Mutating a nanobody against a Knr4/Smi1-like protein

The target was a Knr4/Smi1-like domain-containing protein from Chryseobacterium.

Target sequence: MDIPKDLAEFLYWVKERTEKIWSIEDDNYPKGFYGAKWQPLSEEQIVQIEQKYAVSFTPEHKEFLKILHATDKKEIVEYEDEGELVTEECIFFYNWLEHEKEIREVMKEPYEWMFSDIESVNKVWLRSWGIKPKSLEKRREIFNRWFSYVPALLPLAGTRFIVSNNHLRWRPVLSVRGSDIVIMGWDFRAYLLEEIRDHLDIYVSVFDEEYQMFYP

Starting nanobody, numbered sequentially: QVQLVESVGGLVQPGDSLRLSCAASGPKRRLSSYAWFRQVPGKEREFVSHIGAFGSKYYADSVEGRFTISRDSAKRTVYLQMNTLAPEDTAAYYCAAREFSAFSSSPGNYFDSWGQGTLVTVSS

Modelled complex:
Amino acid sequence: MDIPKDLAEFLYWVKERTEKIWSIEDDNYPKGFYGAKWQPLSEEQIVQIEQKYAVSFTPEHKEFLKILHATDKKEIVEYEDEGELVTEECIFFYNWLEHEKEIREVMKEPYEWMFSDIESVNKVWLRSWGIKPKSLEKRREIFNRWFSYVPALLPLAGTRFIVSNNHLRWRPVLSVRGSDIVIMGWDFRAYLLEEIRDHLDIYVSVFDEEYQMFYP
Amino acid sequence: QVQLVESVGGLVQPGDSLRLSCAASGPKRRLSSYAWFRQVPGKEREFVSHIGAFGSKYYADSVEGRFTISRDSAKRTVYLQMNTLAPEDTAAYYCAAREFSAFSSSPGNYFDSWGQGTLVTVSS
């Protein structure tokens, strides 16, 4: 299968393929996505969102927002918990028009959870921060100074963030859970291809040591 | 844990056909895809075919046009129809299955469950 390498062509391919798959009712995937459609943003809406949140989207993030952005349906997740079936609705990708509360909360999480790791069981303290002060106020001061140099992180979905700094040549997608940081993709195309592969109905893994189907 | 059980393989002649099946049992989990792999003793496991939840099919070059993958969702079963068998198709055949995930959780093994394998011998 030839998957487009150009980002815009790839995003349109994702749109067509996912919406076609989601138009098919099938017992093998979550029913929550039956009939789902992507809800792209206009250029004007993106500018208004940048102003509202005081953020600046990278070019690749803007392409995603203009072509895909978010779906009009949430994922329905079902699992057993102590013998009972539990059903939950989970936000797929964050909707910058509809999920303001969730977006503002998740944007604070890298700061808040990293600082919690400093003060909790994990006892995180970097060598470059010097000797750990006894005062909470002084520890926060040192952390705040350090954190002010961390590149902006803008949310995509769950705990996934785009490194949002146009001065960096490579801007990976990261999972950030406090001090636990994992690269989810070296670029946006690789990230999205891996992250939503089941919605694309494809056999792909960039990290499968036994078999490699795709090159980013 | 979902368990996968392949059908009994067999000993066949060159040019013959054989159909393998692989049935999922155990917990009623949603399976997004199935695959077949094969392995000759002393060699690395080789991809044969893959079928997605929505019918997308992929084949290794060595079997394309001769082998056909299919699935029956009601029976939770995947099939491999092997036509025009040749001695180089002699191997242990394994089925594998992947559970549906809305978001990938981490890098690692693509398939969650593997069968124990079934031997197909094509006589020379």

All structures and outcomes below were predicted by a structural model, and none was verified by experiment.

Round 1 made R30→K/G52→N/F54→D/S56→G. Binder R30 had rested on target Y29 and P30, while G52 grazed target D201, F54 covered a patch around target I21, and S56 hydrogen-bonded to target R17 and D201. The set was expected to reduce affinity sharply. No reliable pose emerged, perhaps because the new aspartate repelled nearby target carboxylates.

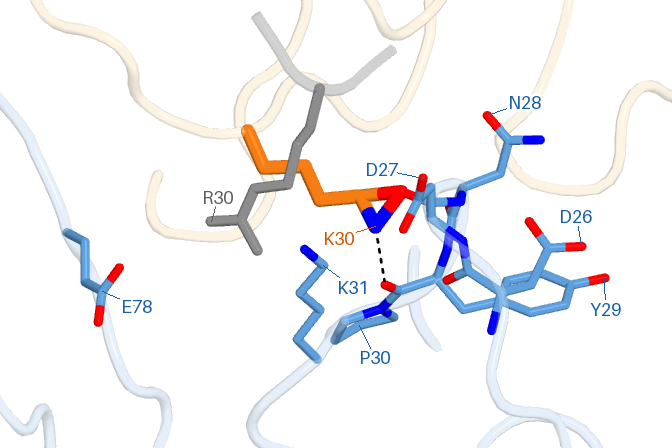
R30→K near target Y29 and P30, with the old side chain gray, the new one orange and target residues blue. Dashes in these pictures mark polar contacts in a single prediction; the description keeps to bonds found in a majority of the models.

Round 2 tried H50→R/G52→I/S56→G/S104→Q. Binder H50 had touched target Y203, G52 and S56 faced target D201, and the S104 backbone bonded to target R160 and E195. These mutations were expected to hurt badly. The binder could not be placed with confidence, possibly because larger side chains crowded close contacts.

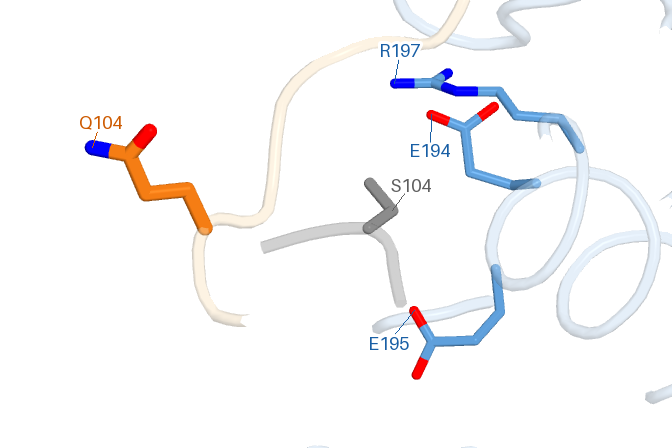
S104→Q, overlaid on the parent pose, near target E195 and R197.

Round 3 paired S32→T/G52→S. Binder S32 had hydrogen-bonded to target D198, and G52 lay against target D201. Affinity was expected to fall steeply, and the pose was uncertain. Both additions were small, suggesting that at least one site had little spare room.

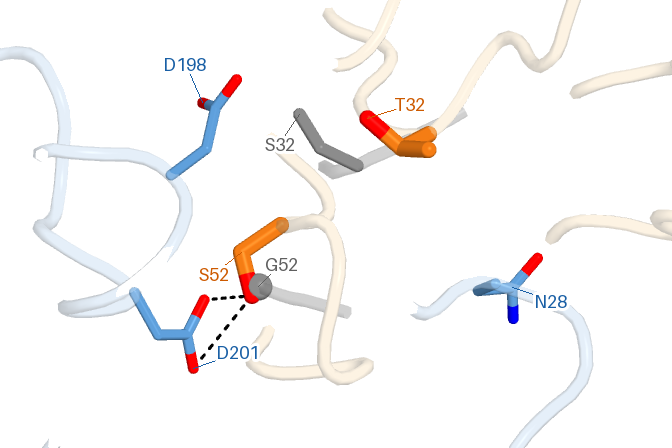
S32→T/G52→S beside target N28, D198 and D201.

Round 4 introduced H50→K/F100→I/S101→Y/F111→Y. Binder H50 and F111 had contacted target Y203, F100 sat among target Y29, P30, D198 and H199, and the S101 backbone bonded to target D198. The combination was expected to hurt greatly. No dependable pose remained, and losing the broad ring of F100 was one plausible cause.

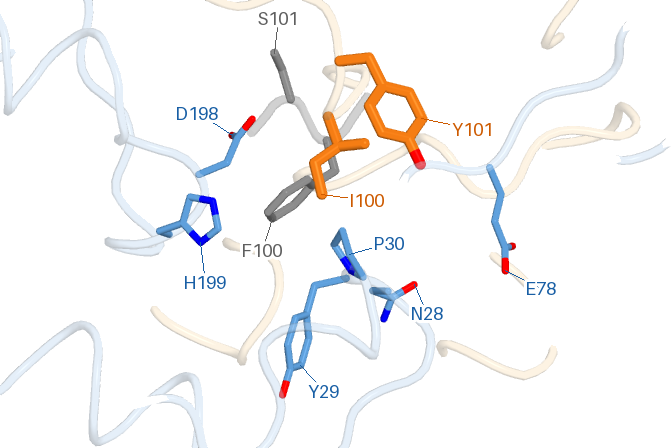
F100→I/S101→Y, overlaid on the parent pose, near target Y29, P30 and H199.

Round 5 made K28→I/L31→I/A53→I/S101→R. Binder K28 had no steady partner, L31 brushed target N28, and the A53 and S101 backbones bonded to target D201 and D198, respectively. The set was expected to enhance affinity and became the parent sequence. Binder I31 gained a backbone hydrogen bond to target N28, and I53 packed against target N28 and Y29. Filling space while keeping both earlier backbone bonds may have helped.

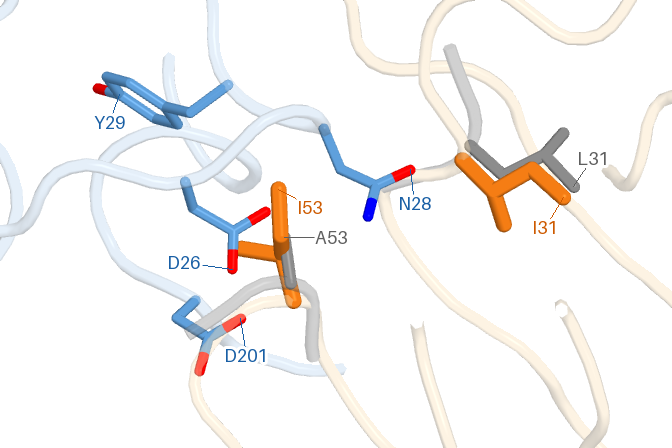
A53→I/L31→I beside target N28, Y29 and D201.

Round 6 tested S56→R/F100→W, replacing the binder serine bonded to target R17 and D201 and the ring beside target Y29 and H199. A large loss of affinity was expected. The pose was unresolved, but the arginine may have been repelled by target R17, or the tryptophan may have been too bulky.

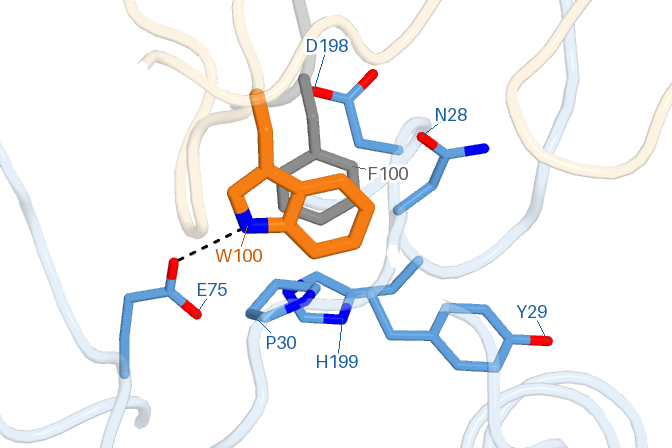
F100→W among target Y29, P30, D198 and H199.

Round 7 made R29→V/F54→G. Binder R29 had grazed target N28, and F54 lay against target I21, I24, Y29 and D201. The pair was expected to help and was carried forward. Binder V29 still only grazed the target, while G54 kept the backbone bond to target D201. The pose shifted, with binder S73 gaining a bond to target D26 and S56 losing some contacts. Removing the ring may have let the loop settle differently, though the contacts did not clearly explain the gain.

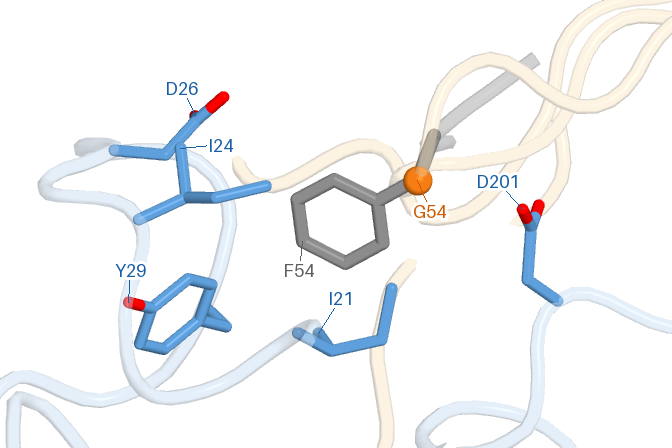
F54→G near target I21, I24, Y29 and D201.

Round 8 combined A35→V/S56→A/F103→Y/S105→A. Binder A35 had no steady contact, S56 bonded to target D201, F103 nestled against target F92, F93, A157 and E195, and S105 bonded to target E195. This was expected to reduce affinity greatly. Binder Y103 only skimmed target I91 and E195, and both serine side-chain bonds vanished. The largely nonpolar patch probably disfavored tyrosine's hydroxyl, although the lost bonds could also have mattered.

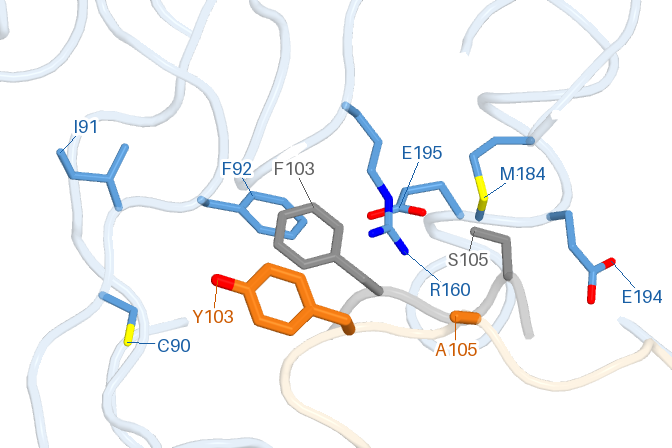
F103→Y/S105→A near target I91, F92 and E195.

Round 9 tried G54→A/F111→L. Binder G54 had bonded through its backbone to target D201, and F111 by then lacked a steady partner. Little change in affinity was expected, so the parent sequence stayed. Binder A54 kept the bond and reached target I21, while L111 brushed target Y215. A methyl group at position 54 seemed tolerable.

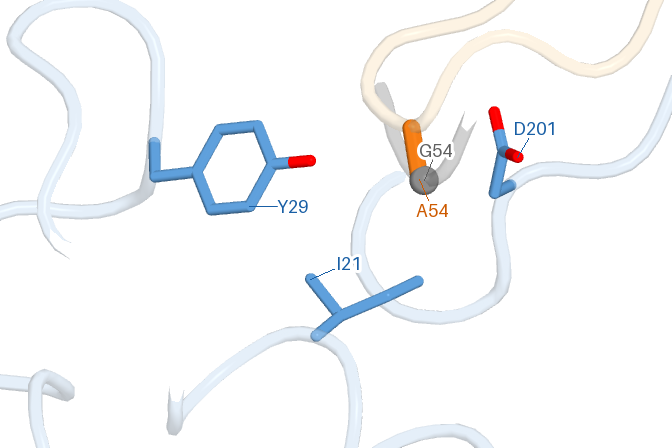
G54→A beside target I21, Y29 and D201.

Round 10 made R30→K/G54→H/R98→D/F103→Y. Binder R30 had lain along target N28 to P30, G54 bonded to target D201, and F103 occupied the target F92 patch. Binder R98 formed a salt bridge with target D198, close to target R197. The mutations were expected to hurt severely, and no trustworthy pose resulted. Reversing the charge probably turned the salt bridge into repulsion, though the other changes could have contributed.

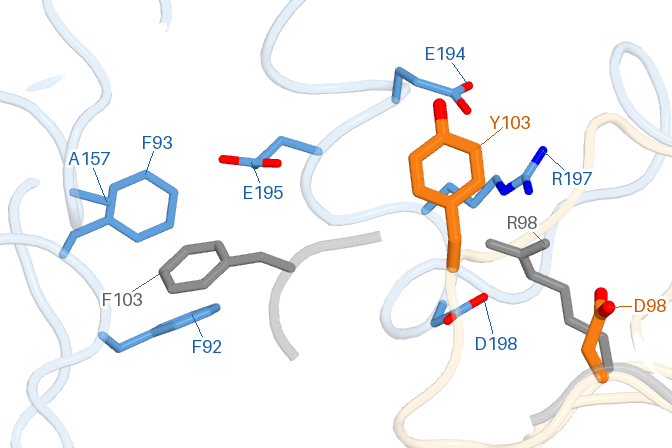
F103→Y/R98→D, overlaid on the parent pose, near target F92, R197 and D198.

Round 11 paired I31→L/N109→D. The binder I31 backbone had bonded to target N28, while N109 made no lasting contact. Affinity was expected to stay about level, and neither mutation was kept. Binder L31 lost that bond and D109 met target Y203, changes that may have offset each other.

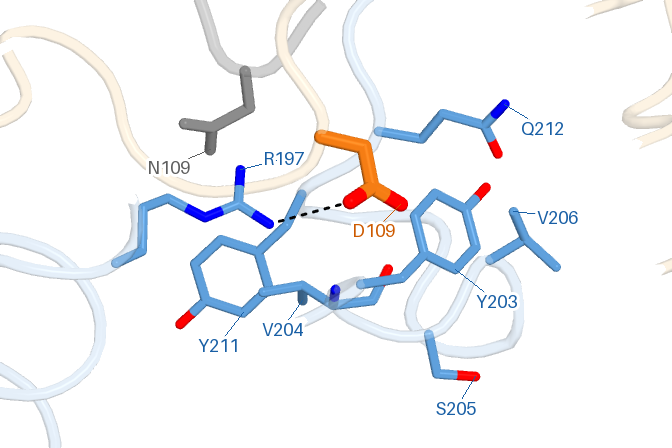
N109→D near target R197 and Y203.

Round 12 introduced G52→A/R101→D/S104→N/F111→P. Binder G52 had skimmed target D201, the R101 backbone bonded to target D198, S104 bonded to target E195 and D198, and F111 had no steady partner. The set was expected to reduce affinity markedly. Without a reliable pose, crowding at the small residues and extra negative charge near an acidic surface remained only possible explanations.

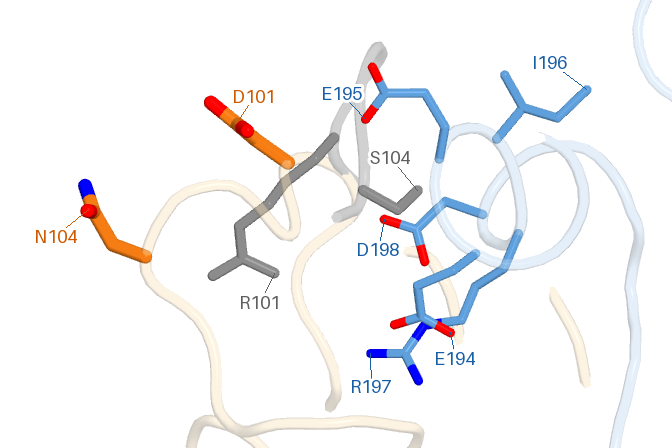
S104→N/R101→D, overlaid on the parent pose, near target E195 and D198.

Round 13 tested S32→G/S104→P. Both binder serines had bonded to target D198, and S104 also paired with the backbone of target E195. This was expected to hurt substantially. The pose shifted, binder G32 lost contact, and P104 merely leaned on target E195. Proline lacks both an amide hydrogen and a hydroxyl, which likely cost those bonds.

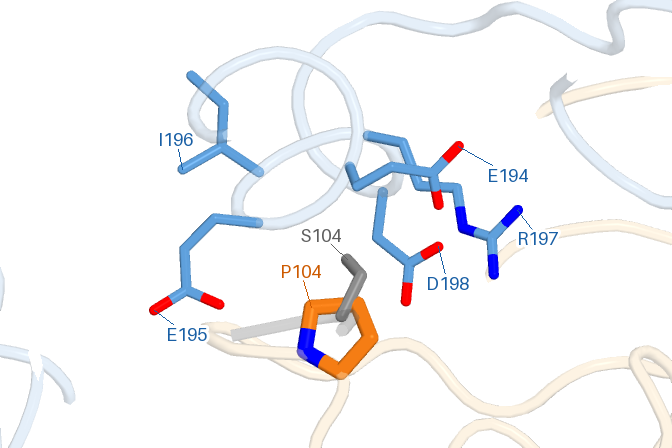
S104→P beside target E195, R197 and D198.

Round 14 made S32→G/E99→G. Binder S32 had bonded to target D198, which E99 touched only lightly. The pair was expected to enhance affinity and entered the parent sequence. Binder G32 lost its contact, but G55 and S56 gained bonds to target D201. Removing a carboxylate near target D198 may have eased repulsion. Because S32→G appeared here too, proline became the likelier culprit in round 13.

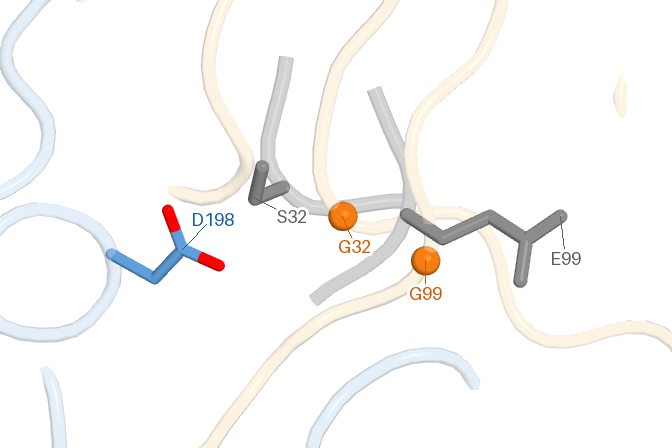
S32→G/E99→G near target D198.

Round 15 tried I28→P/I53→E/R101→K/F103→M. Binder I28 had brushed target Y79, I53 lay on target N28 and Y29, R101 bonded to target D198, and F103 contacted target F92, A157 and E195. A steep drop in affinity was expected, and the binder's placement was uncertain. Glutamate near target D201 and loss of the aromatic ring were both plausible causes.

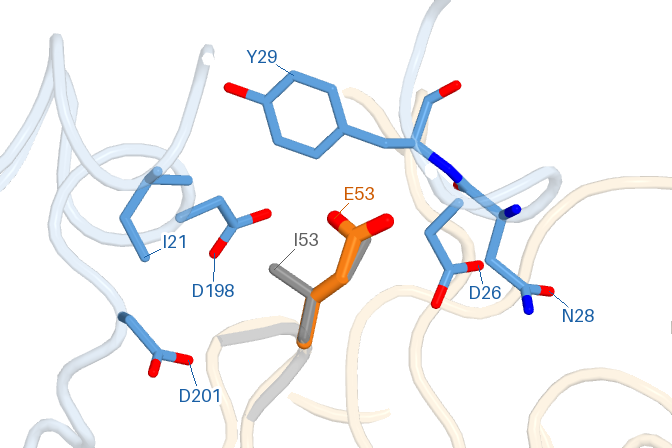
I53→E, overlaid on the parent pose, near target N28, Y29 and D201.

Round 16 combined I53→T/G54→N/Y58→W/F103→R. The binder I53 and G54 backbones had bonded to target D201, Y58 rested on target I202, Y203 and V206, and F103 met target F92. These mutations were expected to hurt heavily. No convincing pose formed, perhaps because polar or charged groups had replaced nonpolar packing.

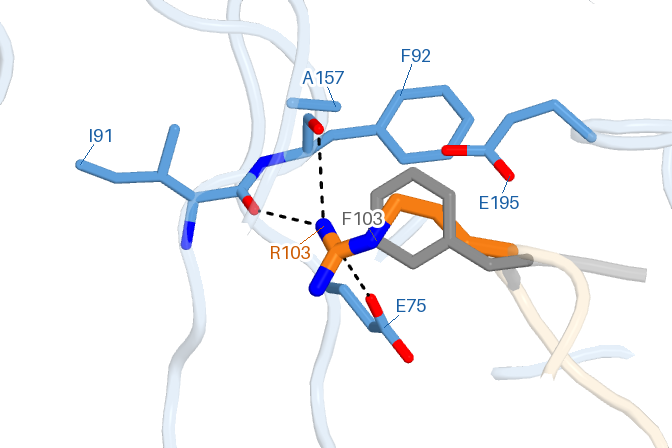
F103→R near target F92, A157 and E195.

The best design came from round 14 and carried K28→I/R29→V/L31→I/S32→G/A53→I/F54→G/E99→G/S101→R. It was expected to bind far better than the starting nanobody, with moderate confidence in its modelled interface.

Final sequence: QVQLVESVGGLVQPGDSLRLSCAASGPIVRIGSYAWFRQVPGKEREFVSHIGIGGSKYYADSVEGRFTISRDSAKRTVYLQMNTLAPEDTAAYYCAARGFRAFSSSPGNYFDSWGQGTLVTVSS

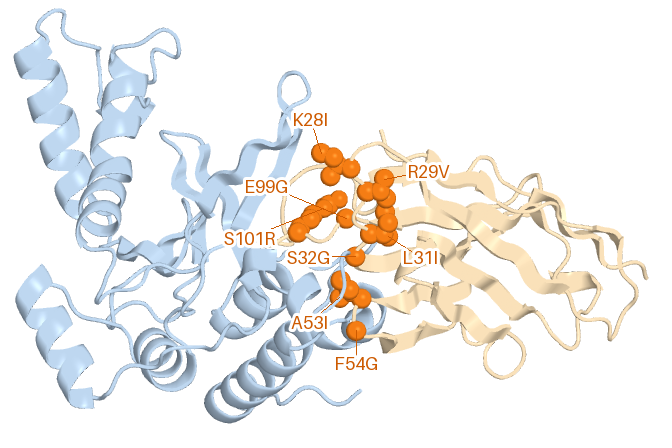
The final complex, with the target pale blue, the binder pale orange and side chains that differ from the start as orange spheres.

Overall, the predictions favored a binder that met target D201 with a compact CDR2 loop: glycine at 52, isoleucine at 53, glycine or alanine at 54, and serine at 56. In CDR3 they favored R98 opposite target D198, phenylalanines at 100 and 103 against the target Y29 and F92 patches, and serines at 104 and 105 bonding to target E195. They disfavored sets that enlarged binder G52, replaced S56, F100, F103 or S104, or added acidic side chains near target D198 and D201. Since mutations always came in groups, each single-position preference remained an inference.